# Binder edits against a bacterial HMA domain-containing protein

The target is a bacterial HMA domain-containing protein: MRKTALITLVLSSLLFFGCNTGTSEKNNSGSKSENMESSTQHNQEVHAMINVSGSCEMCKDRIEKTALEVQGVTLASWEMDNQTLHLHYNPEKTTEDEISKALAAVGHDTDKYKADQATYDALPSCCKYRE

The starting minibinder is: SSEEERRMLFNKAIVLANEIKNKLDDDKVAVRAAEILIELGESPYEDEYILIELKILKDVFKRLAKERPEAKELLEKLIKVIEELIEVVKRRLQ

Structure prediction before any mutation:
Amino acid sequence: MRKTALITLVLSSLLFFGCNTGTSEKNNSGSKSENMESSTQHNQEVHAMINVSGSCEMCKDRIEKTALEVQGVTLASWEMDNQTLHLHYNPEKTTEDEISKALAAVGHDTDKYKADQATYDALPSCCKYRE
Amino acid sequence: SSEEERRMLFNKAIVLANEIKNKLDDDKVAVRAAEILIELGESPYEDEYILIELKILKDVFKRLAKERPEAKELLEKLIKVIEELIEVVKRRLQ
Repeated sequence: MRKTALITLVLSSLLFFGCNTGTSEKNNSGSKSENMESSTQHNQEVHAMINVSGSCEMCKDRIEKTALEVQGVTLASWEMDNQTLHLHYNPEKTTEDEISKALAAVGHDTDKYKADQATYDALPSCCKYRE
Repeated sequence: SSEEERRMLFNKAIVLANEIKNKLDDDKVAVRAAEILIELGESPYEDEYILIELKILKDVFKRLAKERPEAKELLEKLIKVIEELIEVVKRRLQ
């Protein structure tokens, strides 16, 4: 998976194609170039999409706030119509798996992890997306 | 042309995004969202990717406008420019 690729998708134009055989030369270079480390902070983030179940604006608020509380998540936006959470996160600090677990722990099913029944049952009635 | 229209709208968005970074410099989500918008306008990305990111950014800026009333007017201006950008990019993808 190319999570880094996502940010790199942003830079994808460049690299993936290792046409350069990679850093062949050794990259001595350069100056490390220039990835100008500061900018590279942005390049270290990935954009990922995970399915997260929910049915109302209270779900959206809970899903997004829960994701943003995971260290390393920098943006979160959940679309109700397609049940998709878009994330930007630093893969050196977290993973999709950890974010999915956090969402299930507060009652929102993901593809990889499901909320336990008691936690789901405690959601407000408008959030009963399994029904 | 639609390329020129997109470029002009991104130039407006970048000005507003920099104002948001300055005004909400204590809010890491606001700063990051603004940085991503600036980079979208300054680097050559595919329109499909641009559309996805613009929708995310619109949503994030809408939440910030509710949470940070001191920046609400500025965020609403930016959201309107992002909505125009989304429409231009959608037409380019059709």

All structures here are computed, so read every effect on binding as a prediction rather than a measurement.

## V29A/R32M

Carrying V29A/R32M, the binder is predicted to bind far worse than the starting design, which remains the incumbent. Both positions are on binder helix 2, where V29 only grazes target L68, T74 and L75, and R32 forms a salt bridge with target E45. The variant has no reliable docked structure. Methionine cannot supply that charge pair, a plausible cost, but the smaller alanine may contribute too.

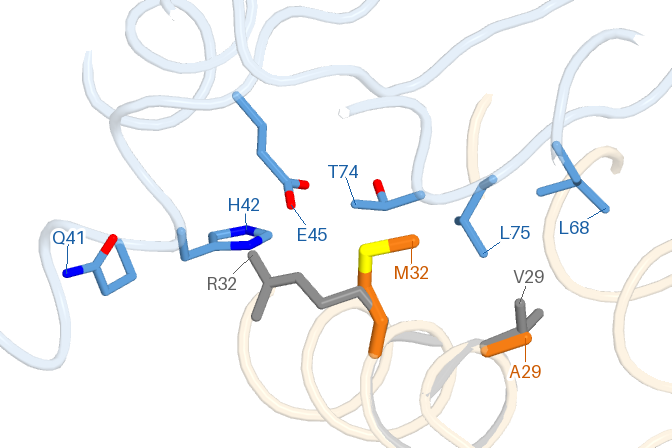
R32M and V29A overlaid on the incumbent's pose, with old side chains gray, new ones orange and target residues, including E45, L68, T74 and L75, blue. Each close-up shows one of several predicted models, with close polar atoms joined by dashes; the discussion ignores those that don't recur across predictions.

## I56Q

The I56Q form is expected to grip the target less tightly, and is dropped. On binder helix 3, I56 rests against target H47, S77 and H86. Glutamine touches target L75 and H86 and hydrogen-bonds to H88 and the H86 backbone, but the binder shifts: its V29 gains target L68 while its I36 loses target L75. The new hydrogen bonds apparently do not repay the cost of putting a polar amide here.

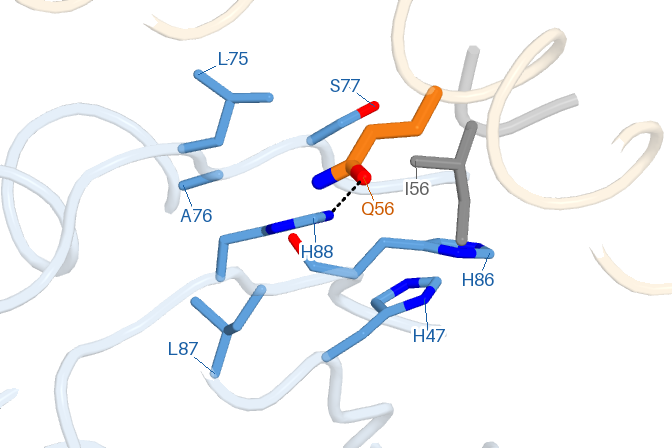
I56Q among target H47, L75, S77, H86 and H88.

## V29Y/D59S

Taken as a pair, V29Y/D59S appears to disfavor binding in the model, so the incumbent stays. Binder Y29 leans on target L68 and hydrogen-bonds to its backbone. On helix 3, binder D59 has a salt bridge to target K60 and a hydrogen bond to S77; serine hydrogen-bonds to both, in a shifted pose. Losing the charge may outweigh the tyrosine's contacts, though this design cannot separate the two edits.

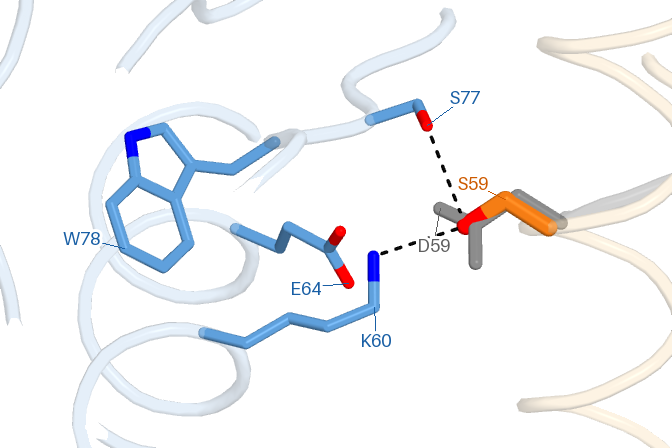
D59S beside target K60, E64, S77 and W78.

## E53H/D59W

If E53H/D59W is introduced, the predicted verdict is severe impairment. In the incumbent, E53 on helix 3 hydrogen-bonds to target H47 and H88, while D59 engages target K60 and S77. The variant cannot be placed with confidence. Removing both carboxylates and adding a bulky indole probably disrupts these polar contacts, and neither edit is kept.

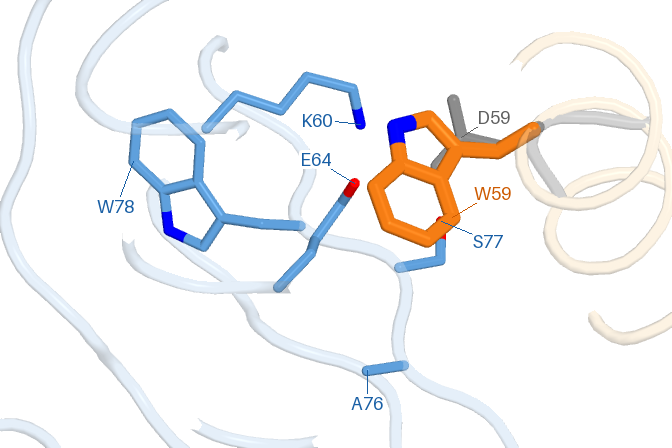
D59W overlaid on the incumbent's pose near target K60, E64 and S77.

## P44D/I56M

All told, the P44D/I56M variant is computed to bind more strongly, and it becomes the incumbent. Binder position 44 lies in a loop, with no lasting target contact before or after. M56 gives up isoleucine's contact with target H47, keeps S77 and H86, and adds L75, A76, L87 and H88. Binder V29 also settles against target L68, and binder R32 against target T74. Methionine is the likelier contributor, since a flexible, unbranched, nonpolar chain can mold itself to these target strands, but it is not tested alone.

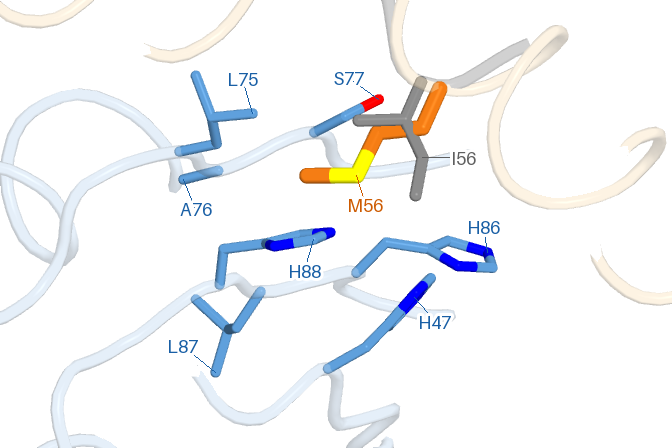
I56M with target H47, L75, A76, S77, H86, L87 and H88.

## E53L/M56V

With E53L/M56V, predicted affinity falls sharply, and the incumbent stands. Leucine cannot make the hydrogen bonds from binder E53 to target H47 and H88, and short, branched valine probably cannot span the surface that M56 covers. No dependable pose emerges to show which loss matters more.

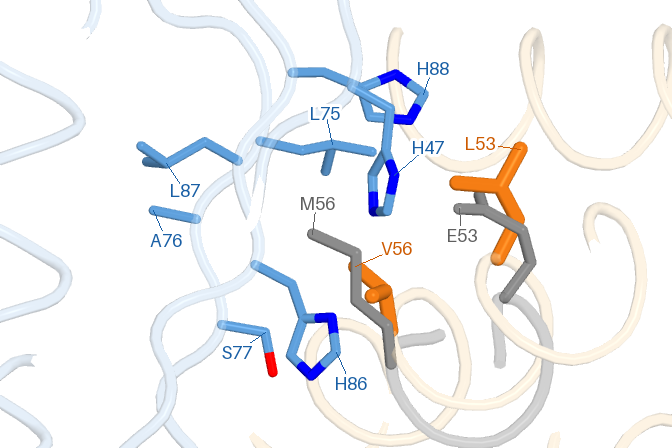
M56V and E53L near target H47, L75, H86 and H88.

## R32T/M56T

Carrying R32T/M56T, the binder is greatly impaired in modeled binding relative to the incumbent, and is set aside. Threonine at binder position 32 lacks the charge to pair with target E45, and at 56 it offers the target strands a shorter, more polar group. Either could explain the result, but the variant's placement is too uncertain to tell.

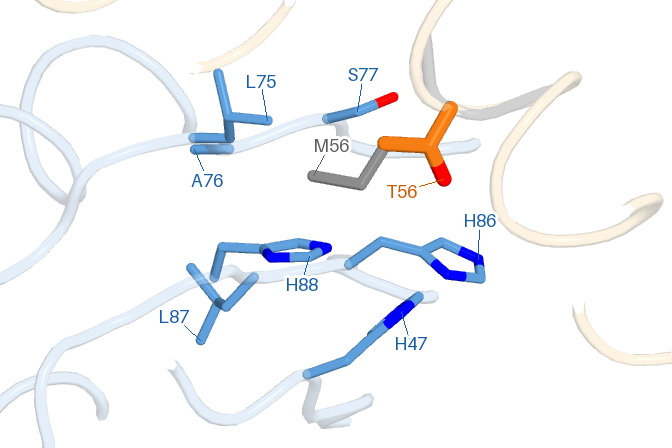
M56T overlaid on the incumbent's pose near target L75, S77, H86 and H88.

## M56N/D59A

The M56N/D59A form is predicted to hold the target far less tightly, so it goes no further. Asparagine replaces the binder's broadly packed methionine with a short amide, while alanine can bond to neither the K60 nor the S77 side chain of the target. With no convincing complex to inspect, the inference is that helix 3 loses nonpolar and polar support together.

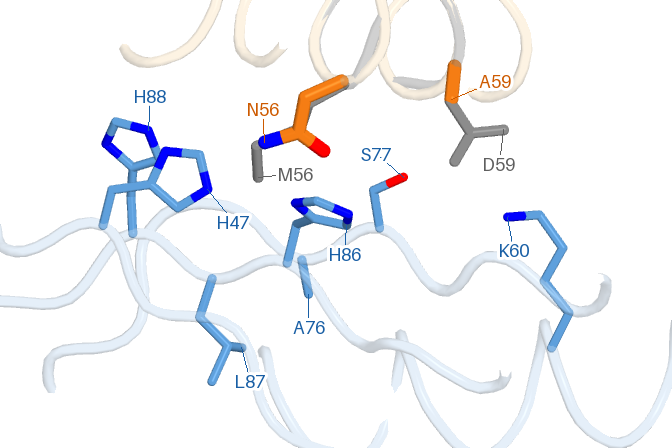
M56N and D59A overlaid on the incumbent's pose near target K60, S77, H86 and H88.

## D59N

Taken on its own, D59N appears to disfavor computed binding, and aspartate stays. Asparagine is nearly the same size and retains the hydrogen bond to target S77, but the salt bridge to target K60 is gone. The binder moves, with M56 leaving target A76 and L87, and R63 losing its hydrogen bond to the target A76 backbone. This close comparison suggests that the negative charge is worth having, even with the like-charged target E64 nearby.

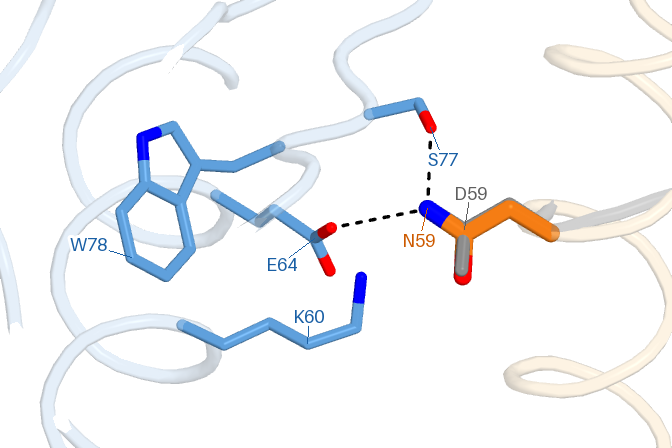
D59N near target K60, E64 and S77, with the old binder overlaid on the new pose.

## K28R

If K28R is introduced, the modeled verdict is improvement, giving a new incumbent. Lysine at this site on binder helix 2 has no persistent partner, whereas arginine hydrogen-bonds to the backbones of target L68 and V73. Both are positive, so the gain probably comes from geometry: arginine's broad guanidinium group can donate to separate backbone carbonyls at once.

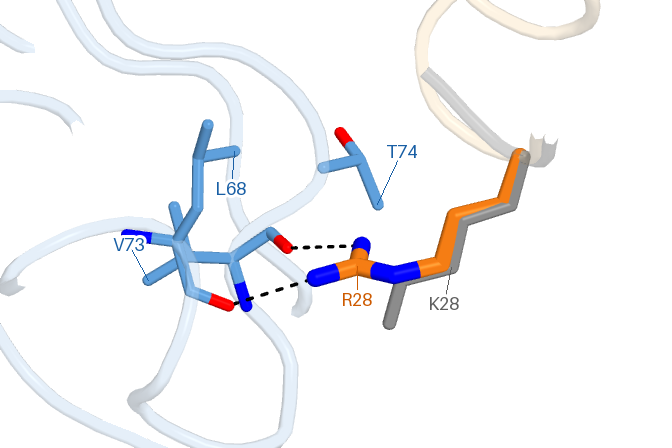
K28R near target L68, V73 and T74, with the old binder overlaid on the new pose.

## Y45M/M56W

Overall, the Y45M/M56W variant is expected to bind much more weakly, and is rejected. Binder loop residue 45, previously without a stable contact, now touches target H47. W56 lies against target L75, S77 and H86 and hydrogen-bonds to S77, but lacks methionine's contacts with A76, L87 and H88.

The pose changes, breaking the bridge from binder D59 to target K60, along with the packing of binder R32 and I36 against target E45 and L75. Binder R63 gains a salt bridge to target E79 but also approaches the positive K60. The rigid indole may be pushing the interface out of register, although the loop edit could share the blame.

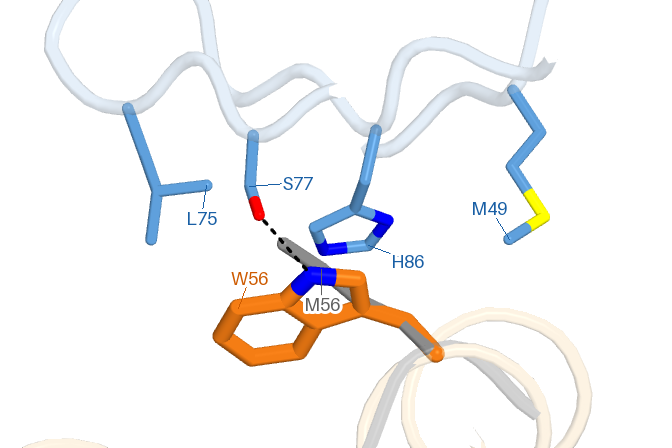
M56W near target M49, L75, S77 and H86, with the old binder overlaid on the new pose.

## R28W/D59E

With R28W/D59E, affinity is predicted to drop steeply, leaving the incumbent in place. Tryptophan is poorly suited to reproduce the hydrogen bonds from binder R28 to the target L68 and V73 backbones. Glutamate preserves the charge at binder position 59 but carries it farther out, perhaps misaligning it with target K60 and S77. There is no trustworthy pose to confirm either explanation.

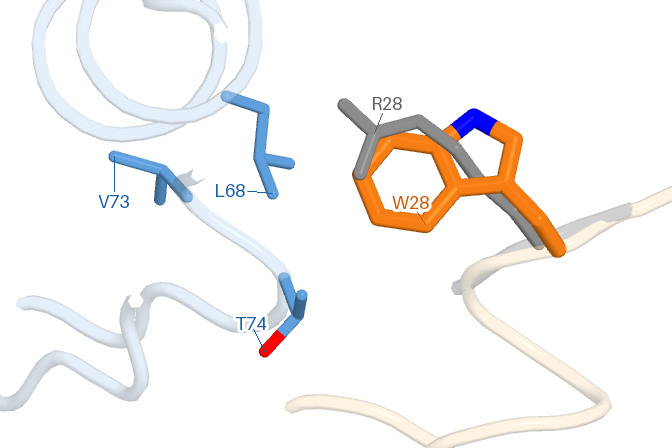
R28W overlaid on the incumbent's pose near target L68, V73 and T74.

## R32E

Carrying R32E, the binder falls far below the incumbent in predicted binding, so arginine is retained. Glutamate still rests against target T74 and L75, but the salt bridge to target E45 becomes a close encounter between negative charges. Since this is a single edit and much of the packing survives, charge reversal is the likely cause.

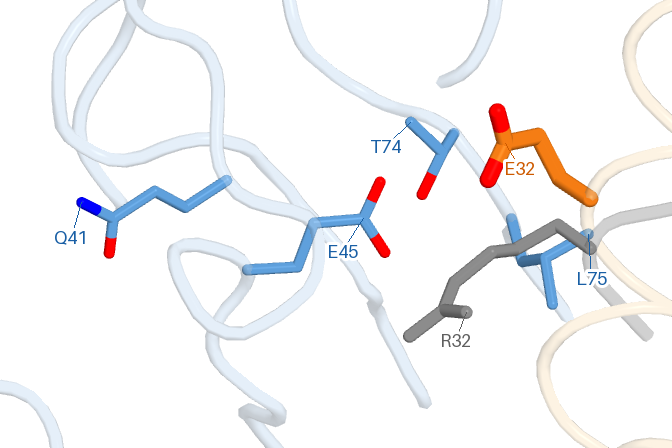
R32E beside target Q41, E45, T74 and L75.

## I36V/S43E

The I36V/S43E form grips the target more tightly in the model and takes over as incumbent. On binder helix 2, valine keeps isoleucine's contact with target H88 but lets go of L75. In the binder loop, S43 has no regular partner, while E43 lies against target R2. Their opposite charges may help, though no salt bridge is seen, and the gain cannot be assigned to either edit alone.

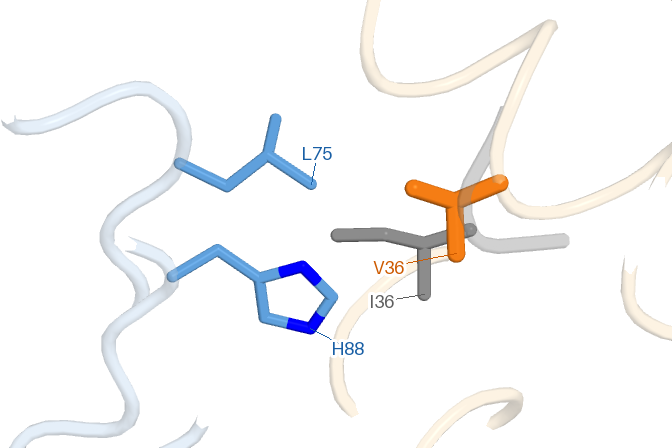
I36V beside target L75 and H88.

## S1N/R91K

Taken together, S1N/R91K appears roughly neutral for predicted binding and is not carried forward. Binder position 1, at the chain's start, and position 91, on helix 4, make no sustained target contact in either form. Binder M56 loses its contact with target L87, at no evident cost.

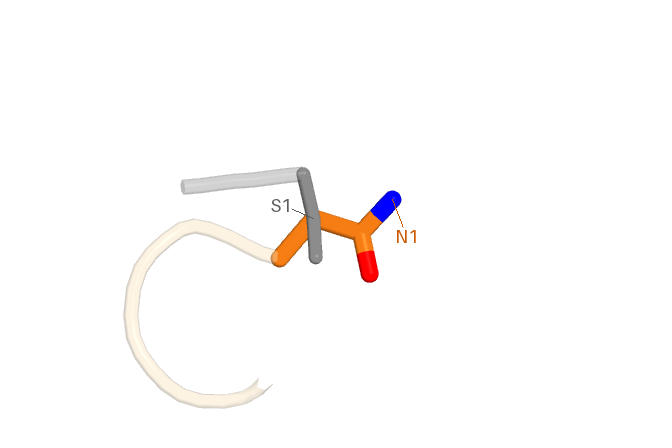
S1N, with no target residue close enough to be drawn.

## R32K/M56H

If R32K/M56H is introduced, the computed result is a large impairment, and the incumbent holds. Lysine keeps the charge of binder R32 but may not match its fit against target E45, T74 and L75. Histidine puts a rigid, polar ring in place of the binder's pliable M56. The variant finds no well-defined pose, and the paired edit leaves open whether lysine alone would be tolerated.

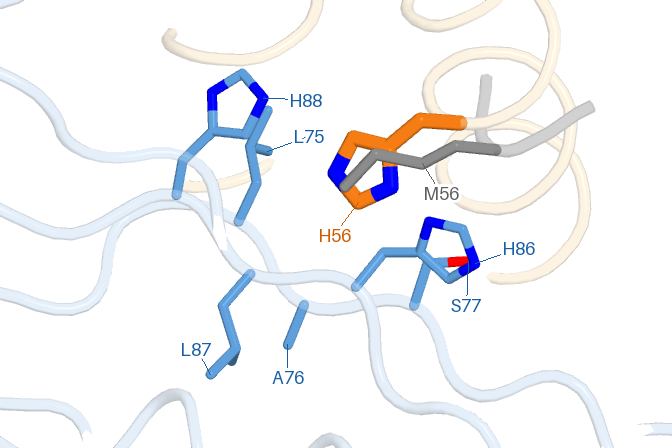
M56H among target L75, A76, S77, H86, L87 and H88.

## E48A

All told, the E48A variant is predicted to bind about as well as the incumbent, which is kept. Although position 48 is on binder helix 3, neither glutamate nor alanine engages the target consistently, which fits the lack of effect.

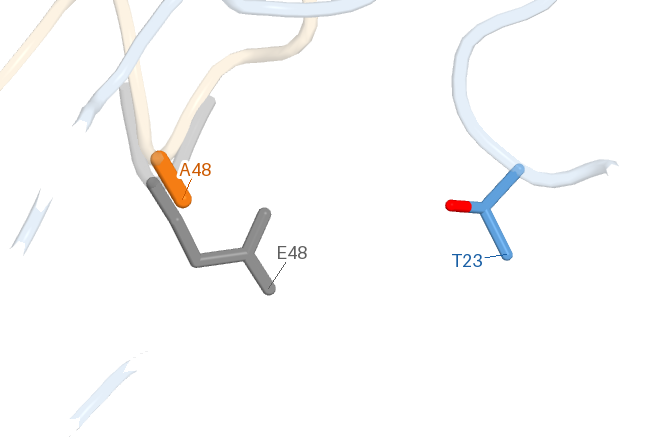
E48A with target T23.

## R6M/R63K

With R6M/R63K, expected affinity stays about where it is, and neither edit is adopted. Position 6 on binder helix 1 has no stable target contact either way. On helix 3, K63 preserves arginine's salt bridge to target E64 and adds one to D61, while binder M56 slips off target A76 and L87. These changes may offset each other, or each may simply matter little.

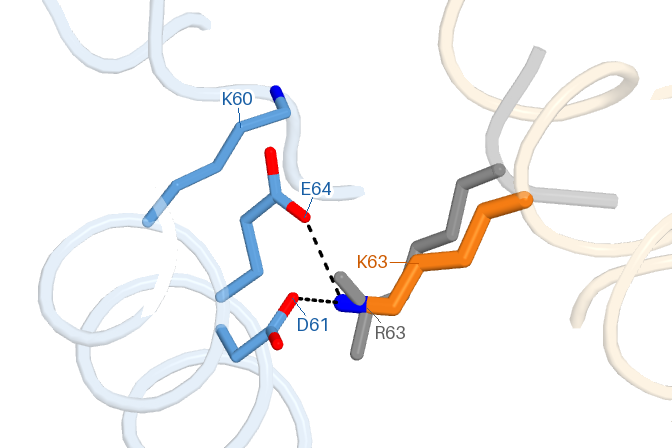
R63K beside target K60, D61 and E64.

## The final design and what the target wants

The best design carries K28R/I36V/S43E/P44D/I56M and is predicted to bind far better than the start, with a confidently modeled interface: SSEEERRMLFNKAIVLANEIKNKLDDDRVAVRAAEVLIELGEEDYEDEYILIELKMLKDVFKRLAKERPEAKELLEKLIKVIEELIEVVKRRLQ

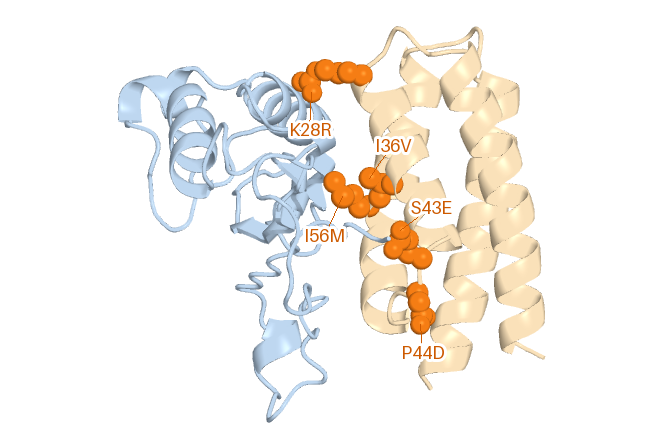
The whole final complex, with the target pale blue, the binder pale orange and side chains that differ from the start as orange spheres.

The predictions favor a nonpolar center flanked by charged and hydrogen-bonding groups on binder helices 2 and 3. At the center, the best designs have flexible methionine at 56, lying across target L75, A76, H86, L87 and H88. Binder V29 and V36 add packing against target L68 and H88, while binder E43 and Y49 touch target R2 and I7.

Around that center, single edits give the clearest support to binder R28 for the target L68 and V73 backbones, positive R32 opposite target E45, and negative D59 for target K60 and S77. Binder E53 hydrogen-bonds to target H88 and looks worth keeping, though it is changed only in pairs. At binder position 63, either arginine or lysine seems to suit target E64.

The predictions argue against an acid at 32, a neutral residue at 59 and glutamine at 56. Short, polar or aromatic replacements for M56 also fare badly, though always alongside another edit. Judge any new contact by what happens to the rest of the interface, because an extra hydrogen bond or salt bridge can come with a shifted pose and weaker predicted binding.